# Mutating a helical minibinder against the co-chaperone HscB

The target, co-chaperone protein HscB from Candidatus Deianiraea vastatrix (possibly a single domain of it): MFGLKADYEIDYSVLEANFAQLSMQFHPDNFEKKDEIFAATLKIMEINQGYEILKNDIKRGKYLLKMLANIDIESDKNIKPDMDFLELVLSLSEAFSKSKNEDEILGYIGQYDVLLRQAFKDGNFALFAKYLLCKIYLSSIIEHQK

The starting design, a 66-residue minibinder: SLEAVIEDFEARLAQNNARALRIIRLLLEVDDDDEEGIAKIKKQYQNLFADVLQTYQDFQEALAAQ

Predicted structure:
Amino acid sequence: MFGLKADYEIDYSVLEANFAQLSMQFHPDNFEKKDEIFAATLKIMEINQGYEILKNDIKRGKYLLKMLANIDIESDKNIKPDMDFLELVLSLSEAFSKSKNEDEILGYIGQYDVLLRQAFKDGNFALFAKYLLCKIYLSSIIEHQK
Amino acid sequence: SLEAVIEDFEARLAQNNARALRIIRLLLEVDDDDEEGIAKIKKQYQNLFADVLQTYQDFQEALAAQ
């Protein structure tokens, strides 16, 4: 029952902020186009799951993969980055350890965010899973070396 | 009990997110120029929005009753 205790902690300020945000920003009258409804629906899911910018994006991606495609990227051994990407990660990690400048890593993360959005829009969940794993690797350079 | 109130809230959020995923699947399938198809999906979004708001409101009321 190790997750139940955290699940039962109530942050009333987050609860009130979520309700206010939903009430003010996500009214159906605000959206007419396909892309607007799509973005609003994803944002509602994000608000419901709680939110840290980077962790929530990755958590949201993992959740969507499991629910839409039954893919668990943490347990599926066939979902792996290629060797060229792993060599890039090692190079970025070495550079970050010396400079502590995260700008190049954030630039690569931004490129993968574009790829992730396109793969999701195309319904290509195998490719989405691969790109999400790449984003996880890039993000970990910053998290584990600070 | 407080535990039952929290479990109900979480179960309803999960149900709302499952409905949101159905909307996402429909939007992935609908043609960009299918205005009637998009309007039907928007109606499902309207129902989702109402249920999400009700879920938060019911939770706040149940907490106040504890």
């Amino acid at each position: 029952m190790f997750g139940l205790k955290a699940d039962y902690e109530i942050d009333y300020s987050v609860l009130e902020a979520n309700f206010a945000q939903l009430s003010m920003q996500f009214h159906p009258d605000n959206f007419e186009k396909k892309d607007e409804i799509f973005a609003a629906t994803l944002k509602i899911m994000e608000i419901n799951q709680g939110y840290e910018i980077l962790k929530n994006d990755i958590k949201r991606g993992k959740y969507l993969l499991k629910m839409l495609a039954n893919i668990d990227i943490e347990s599926d051994k066939n979902i792996k980055p290629d060797m060229d990407f792993l060599e890039l990660v090692l190079s970025l990690s070495e550079a970050f350890s010396k400079s502590k400048n995260e700008d190049e890593i954030l630039g690569y993360i931004g490129q993968y965010d574009v790829l992730l959005r396109q793969a999701f829009k195309d319904g290509n969940f195998a490719l989405f899973a691969k790109y999400l794993l790449c984003k996880i690797y890039l993000s970990s350079i910053i998290e584990h070396q600070k | 009990s407080l535990e039952a109130v929290i479990e109900d809230f979480e179960a309803r959020l999960a149900q709302n997110n499952a409905r949101a995923l159905r909307i996402i699947r429909l939007l992935l399938e609908v043609d960009d120029d299918d205005e009637e198809g998009i309007a039907k999906i928007k109606k499902q979004y309207q129902n989702l929005f109402a249920d999400v708001l009700q879920t938060y409101q019911d939770f706040q009321e149940a907490l106040a009753a504890q």

The binder laid two helices across a mostly helical site. Its first helix covered target Phe38, Thr41, Leu42, Met45 and Asn48, and its connecting loop met target Lys34. Its second helix ran from the target's loop around Pro28 toward Phe19 and Tyr12.

All structures and binding effects here are computational estimates that only experiments could confirm. Each trial mutated the template, meaning the best binder so far.

## Trial 1: Phe9Asp and Tyr56Gln

Binder Phe9, in the first helix, rested on target Leu15. Binder Tyr56, in the second, touched target Leu15, Asn18, Phe19 and Leu22 and hydrogen-bonded to Asn48. Together, the mutations greatly improved predicted affinity, and this variant became the template.

The binder shifted on the target. Asp9 formed a salt bridge with target Lys55, while Gln56 hydrogen-bonded to target Glu16 and lay against Phe19. Smaller, polar side chains may have allowed a better seating, though neither mutation can be credited alone.

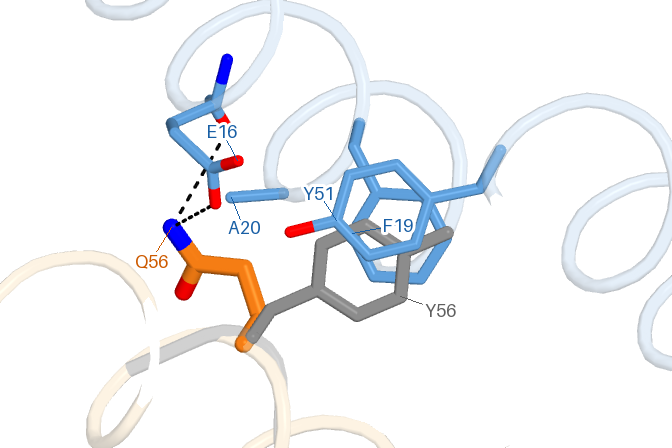
Tyr56Gln near target Glu16, Phe19 and Tyr51, with the old binder laid onto the new pose, the old side chain gray, the new one orange and target residues blue. In every panel, a dashed line is a polar contact in that particular model; the text goes by what most predictions agree on, which may be fewer bonds.

## Trial 2: Tyr45Gln and Gln56Pro

Binder Tyr45, in the second helix, hydrogen-bonded to the backbone of target Phe26 and nestled against Pro28, Ile37, Ala40, Thr41 and Ile44. Binder Gln56 engaged target Glu16 and Phe19. The variant was predicted to be a far worse binder than the template.

No reliable placement emerged, so its contacts were unknown. Losing the ring and putting proline into a helix were both plausible causes.

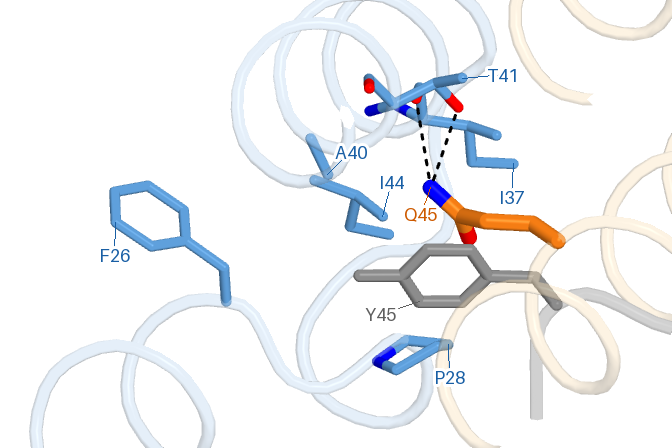
Tyr45Gln with target Phe26, Pro28, Ile37 and Ile44.

## Trial 3: Glu3His

Binder Glu3, at the start of the first helix, lay near the like charges of target Asp57 and Asp113. The computed verdict was roughly neutral for binding, and the template stayed.

His3 only grazed target Leu106 and Ile109. Repulsion at this edge probably cost little.

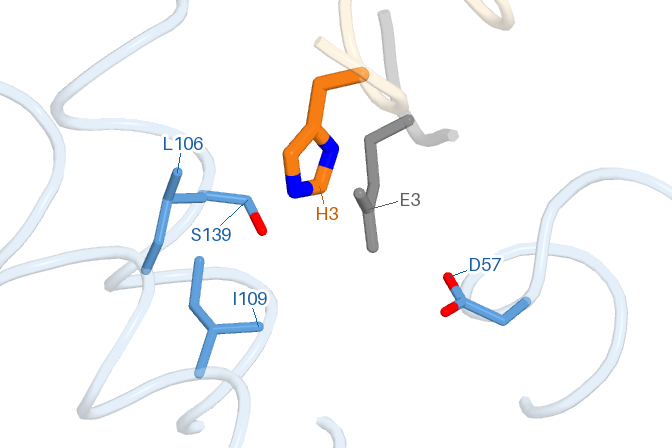
Glu3His with target Asp57, Leu106 and Ile109.

## Trial 4: Ala20Tyr and Asp32Trp

Binder Ala20, in the first helix, sat against target Met45, and binder Asp32, in the loop, paired with target Lys34. The variant's expected affinity trailed the template's by a wide margin.

Tyr20 reached target Thr41, Ile44 and Met45, while binder Tyr45 and Phe49 lost Ile44. Trp32 merely brushed target Lys34. Crowding, the lost salt bridge or both may have been responsible.

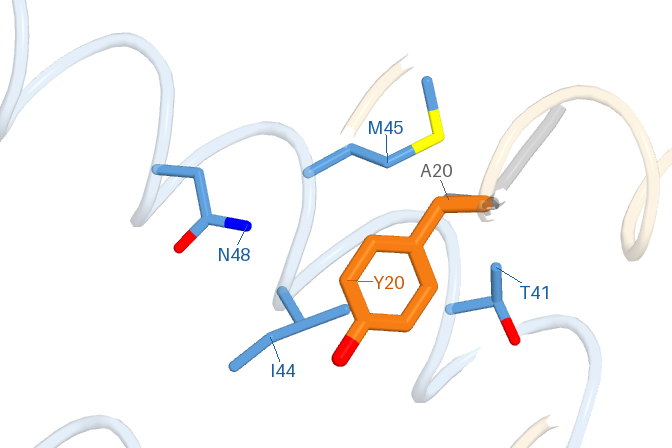
Ala20Tyr with target Thr41, Ile44, Met45 and Asn48.

## Trial 5: Asp9Trp and Ile24Tyr

Binder Asp9 paired with target Lys55, and binder Ile24, further along the first helix, fitted against target Phe38, Thr41 and Leu42. These mutations sharply weakened predicted affinity.

Trp9 leaned on target Tyr51, leaving binder Glu10 to pair with Lys55. Tyr24 kept target Phe38 and Leu42 but lost Thr41. Either large ring might have fitted poorly.

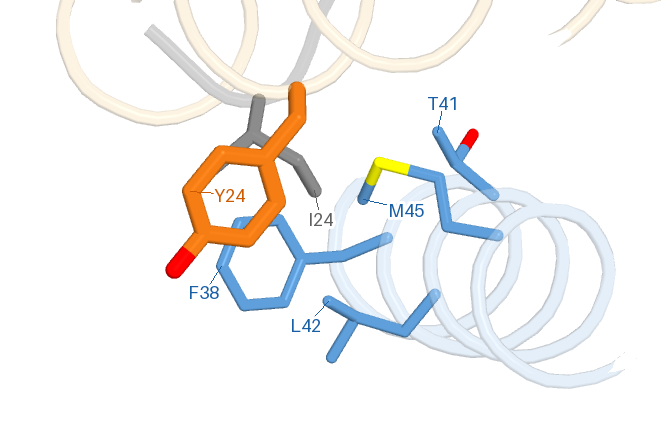
Ile24Tyr with target Phe38, Thr41 and Leu42.

## Trial 6: Asn17Trp

Binder Asn17, midway along the first helix, hydrogen-bonded to target Asn48. The variant was modelled as a much poorer binder than the template.

Trp17 lay on target Met45 and Gln49 without that bond. Added surface apparently could not replace a compact amide matched to a polar partner.

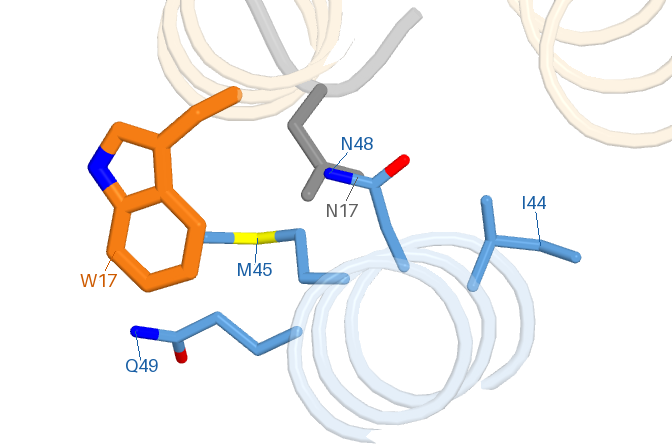
Asn17Trp with target Met45, Asn48 and Gln49.

## Trial 7: Leu2Phe

Binder Leu2, at the tip of the first helix, touched target Tyr12. The mutation was predicted to be about neutral for binding and was not kept.

Phe2 found no lasting partner, suggesting that the leucine's contact had contributed little.

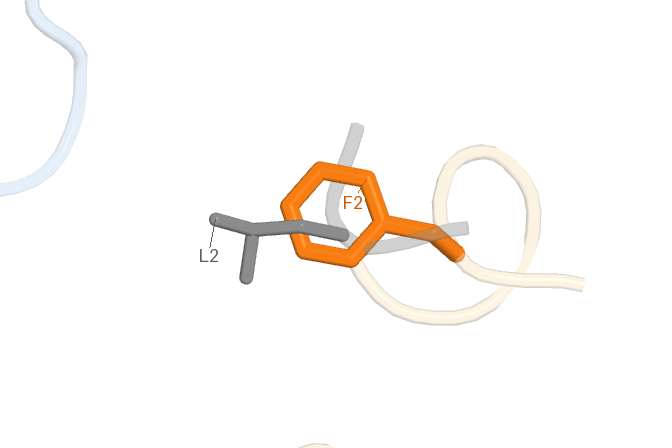
Leu2Phe, with the old binder laid onto the new pose and no target residue near enough to draw.

## Trial 8: Ala20Met

Binder Ala20 offered just a methyl group to target Met45. The computed affinity with methionine fell below the template's.

Met20 touched target Ile44, Met45 and Asn48, so broader contact did not help. As with tyrosine earlier, the likely problem was too much bulk where the helices approached closely.

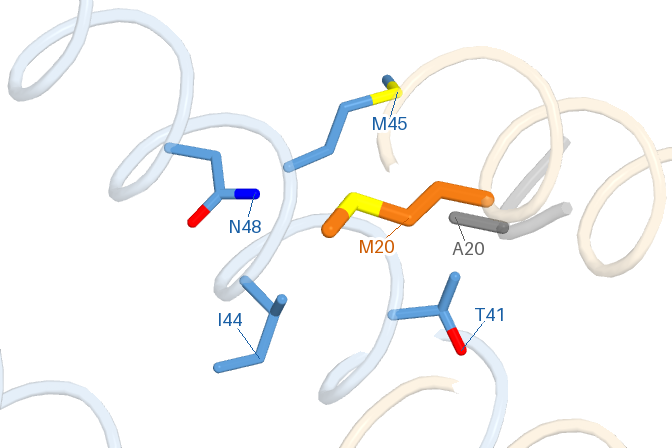
Ala20Met with target Ile44, Met45 and Asn48.

## Trial 9: Phe59Tyr

Binder Phe59, late in the second helix, lay among target Tyr12, Glu16 and Lys55. Adding a hydroxyl greatly weakened predicted affinity.

Tyr59 retained only target Lys55. The hydroxyl may have lacked room or a hydrogen-bonding partner, displacing the ring.

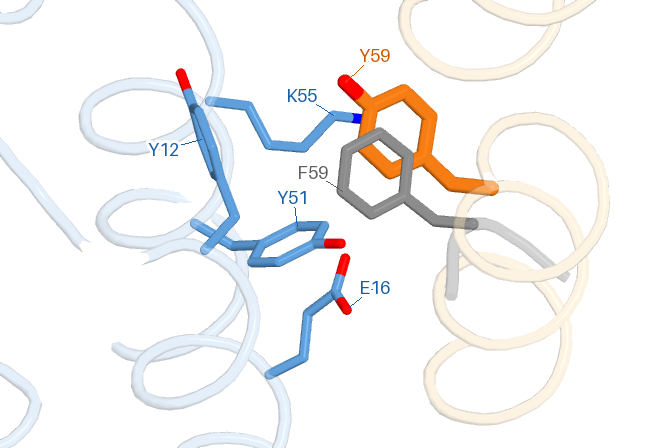
Phe59Tyr with target Tyr12, Glu16 and Lys55.

## Trial 10: Phe49Met and Gln56Arg

Binder Phe49, in the second helix, contacted target Ser23, Met24, Phe26, His27, Pro28 and Ile44. Binder Gln56 hydrogen-bonded to target Glu16. The variant was expected to bind far less well than the template.

Its position on the target could not be modelled with confidence. Methionine may have filled the ring's space poorly, or arginine may have been too long.

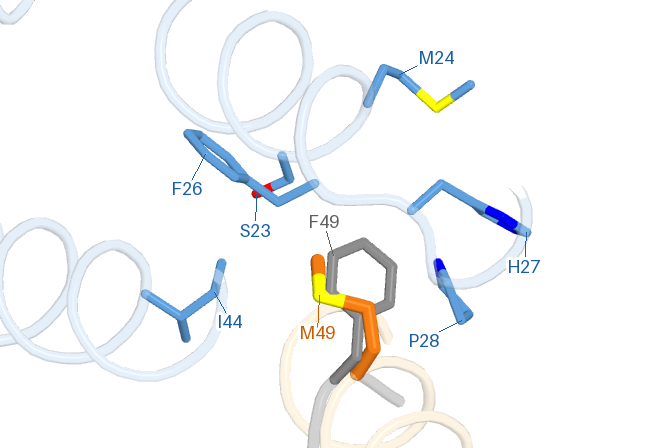
Phe49Met with target Ser23, Phe26, Pro28 and Ile44.

## Trial 11: Tyr45Lys and Phe49Ile

Binder Tyr45 and Phe49, a helical turn apart, both engaged target Phe26, Pro28 and Ile44. The computed verdict on the pair was strongly destabilizing for binding.

Lys45 formed a salt bridge with target Glu32 and touched Ile37, while Ile49 kept target Phe26 and Ile44. Both lost target Pro28, and the new charge pair seemed a poor substitute for aromatic packing.

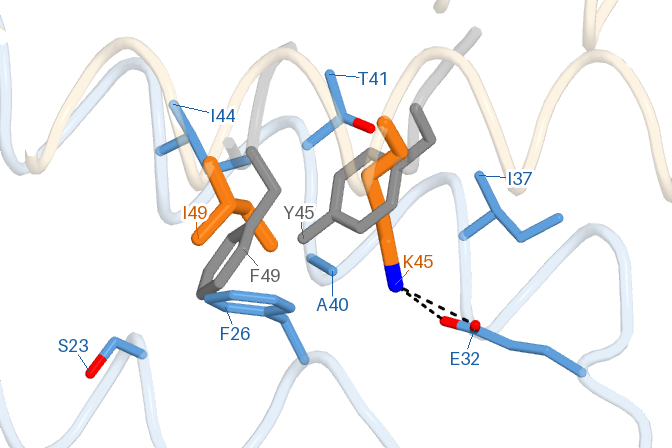
Tyr45Lys and Phe49Ile with target Phe26, Glu32, Ile37 and Ile44.

## Trial 12: Leu2Arg and Phe49Leu

Binder Leu2 touched target Tyr12, and binder Phe49 spanned target Ile44 and the stretch from Ser23 to Pro28. The variant's predicted affinity lagged far behind the template's.

Arg2 made no persistent contact, and Leu49 reached only target Ile44. Since position 2 had tolerated losing its contact before, the missing ring was the likelier cause, though it was not tested alone.

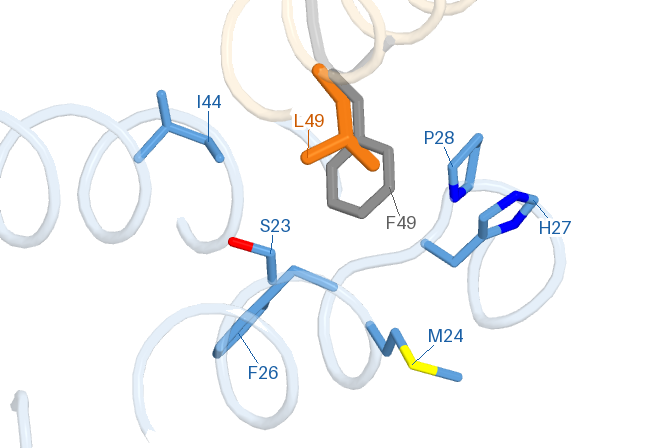
Phe49Leu with target Ser23, Phe26, Pro28 and Ile44.

## Trial 13: Tyr45Trp

Binder Tyr45 combined ring packing with a hydrogen bond to the backbone of target Phe26. Tryptophan markedly weakened modelled affinity.

Trp45 touched target Pro28, Phe31, Ile37 and Ala40 but lost Thr41, Ile44 and the hydrogen bond. This spot appeared to need tyrosine's shape and hydroxyl, which glutamine and lysine had also lacked.

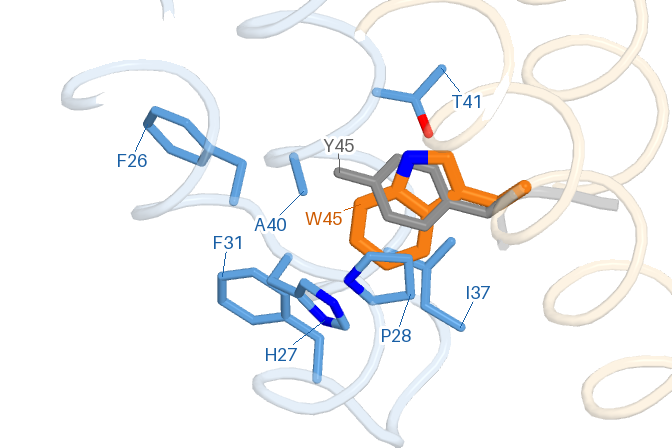
Tyr45Trp with target Phe26, Pro28, Phe31 and Ile37.

## Trial 14: Lys42Arg

Binder Lys42, early in the second helix, touched target Pro28 and Ile37 and hydrogen-bonded to the backbone of Phe31. The variant was predicted to be about as good a binder as the template, which was retained.

Arg42 bonded to the backbone of target Pro28 and Phe31 and lay against Glu32 and Ile37. Either long, positive side chain seemed able to serve this loop.

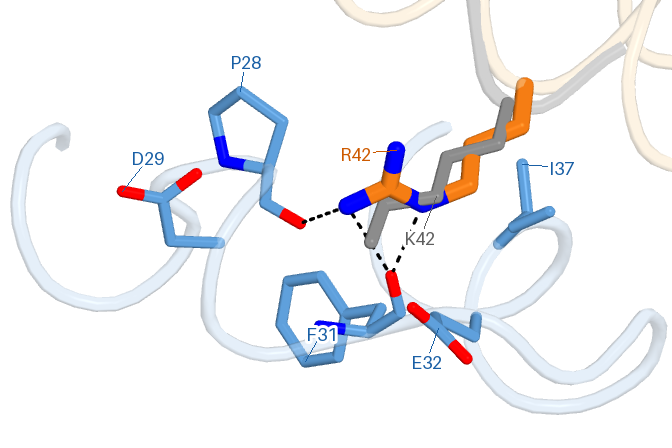
Lys42Arg with target Pro28, Phe31, Glu32 and Ile37.

## Trial 15: Phe59Ile and Leu63Phe

Near the second helix's end, binder Phe59 contacted target Tyr12, Glu16 and Lys55, and binder Leu63 touched target Tyr12. The pair was computed to be highly destabilizing for binding.

Ile59 met target Tyr51 and Lys55, and Phe63 met target Tyr12 and Lys55. Like tyrosine before it, isoleucine lost target Tyr12 and Glu16, which may have mattered, although Phe63 could share the blame.

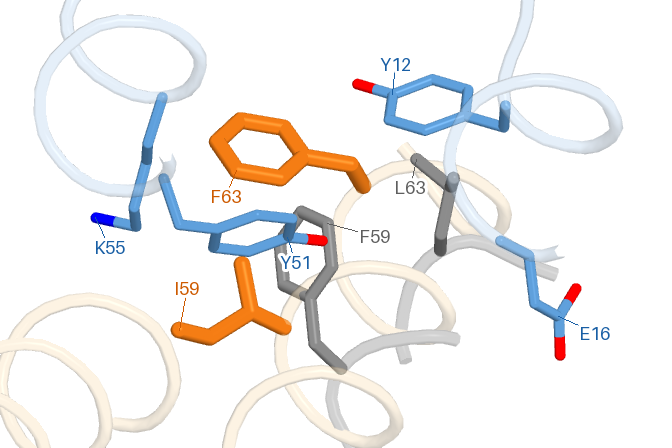
Phe59Ile and Leu63Phe with target Tyr12, Glu16, Tyr51 and Lys55.

## Trial 16: Leu53Ile

Binder Leu53, midway along the second helix, rested on target Met24. The predicted affinity with isoleucine exceeded the template's, and this variant became the new template.

Ile53 only skimmed target Ser23 and Met24, so its own contacts did not explain the gain. Binder Gln56 traded its hydrogen bonds to target Glu16 for one to Ser23 and settled against Tyr51. The altered branching may have let the helix sit more comfortably.

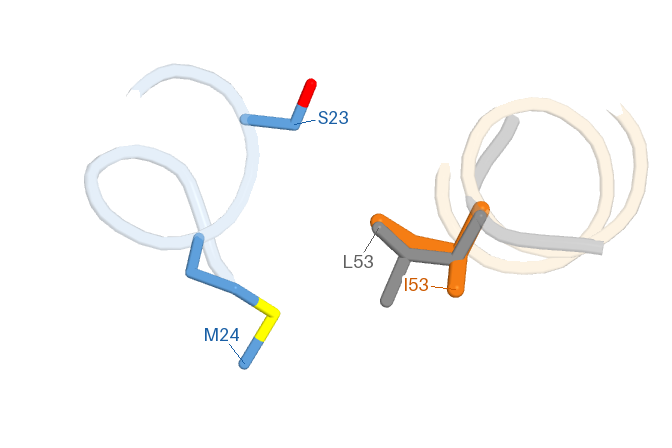
Leu53Ile with target Ser23 and Met24.

## Trial 17: Gln60Lys

Binder Gln60, late in the second helix, scarcely reached target Glu16. Lysine left predicted affinity essentially unchanged and was not carried forward.

Lys60 lay against target Glu16 without forming a salt bridge, so the opposite charges probably added little.

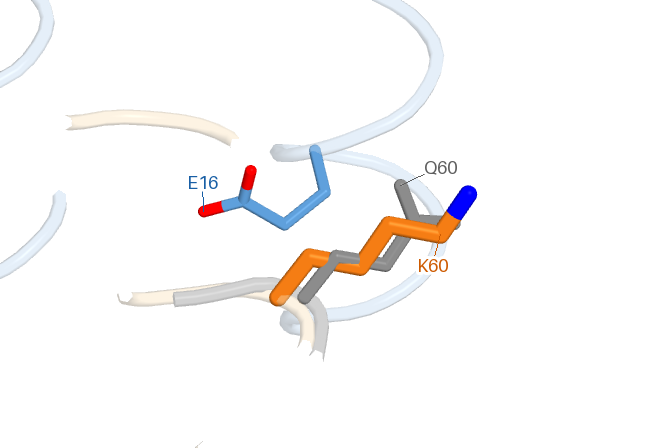
Gln60Lys with target Glu16.

## The final design and what the target wants

The best design carried Phe9Asp, Leu53Ile and Tyr56Gln. It had a confidently modelled interface and was predicted to bind far better than the starting design.

Its sequence: SLEAVIEDDEARLAQNNARALRIIRLLLEVDDDDEEGIAKIKKQYQNLFADVIQTQQDFQEALAAQ

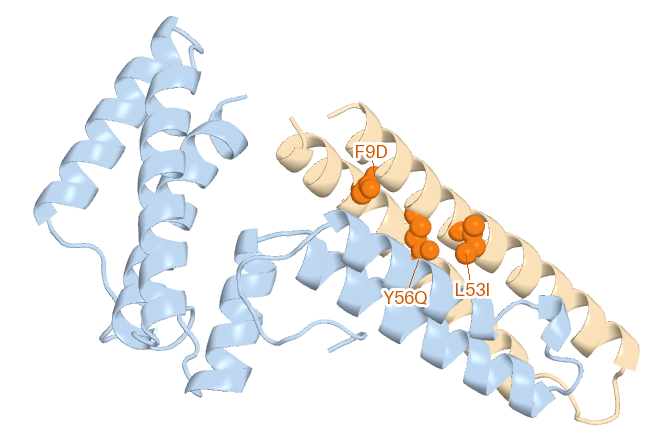
The whole final complex, with the target pale blue, the binder pale orange and side chains that differ from the start as orange spheres.

The predictions favored specific aromatics on the binder's second helix: Tyr45 bonded to the backbone of target Phe26, Phe49 between target Pro28 and Ile44, and Phe59 against target Tyr12, Glu16 and Lys55. The case for Phe49 rested only on paired mutations. On the first helix, they favored a small residue at 20 facing target Met45 and a compact amide at 17 facing target Asn48. Binder Ile24 covered target Phe38 and Leu42, though its role was never isolated.

The predicted gains came from polar Asp9 and Gln56, introduced together, and from isoleucine at 53. Binder position 42 accepted lysine or arginine, while the mutations tried alone at 2, 3 and 60 made little difference. Above all, the predictions argued against adding bulk at binder positions 17 and 20 or replacing the rings at 45, 49 and 59, even with close relatives.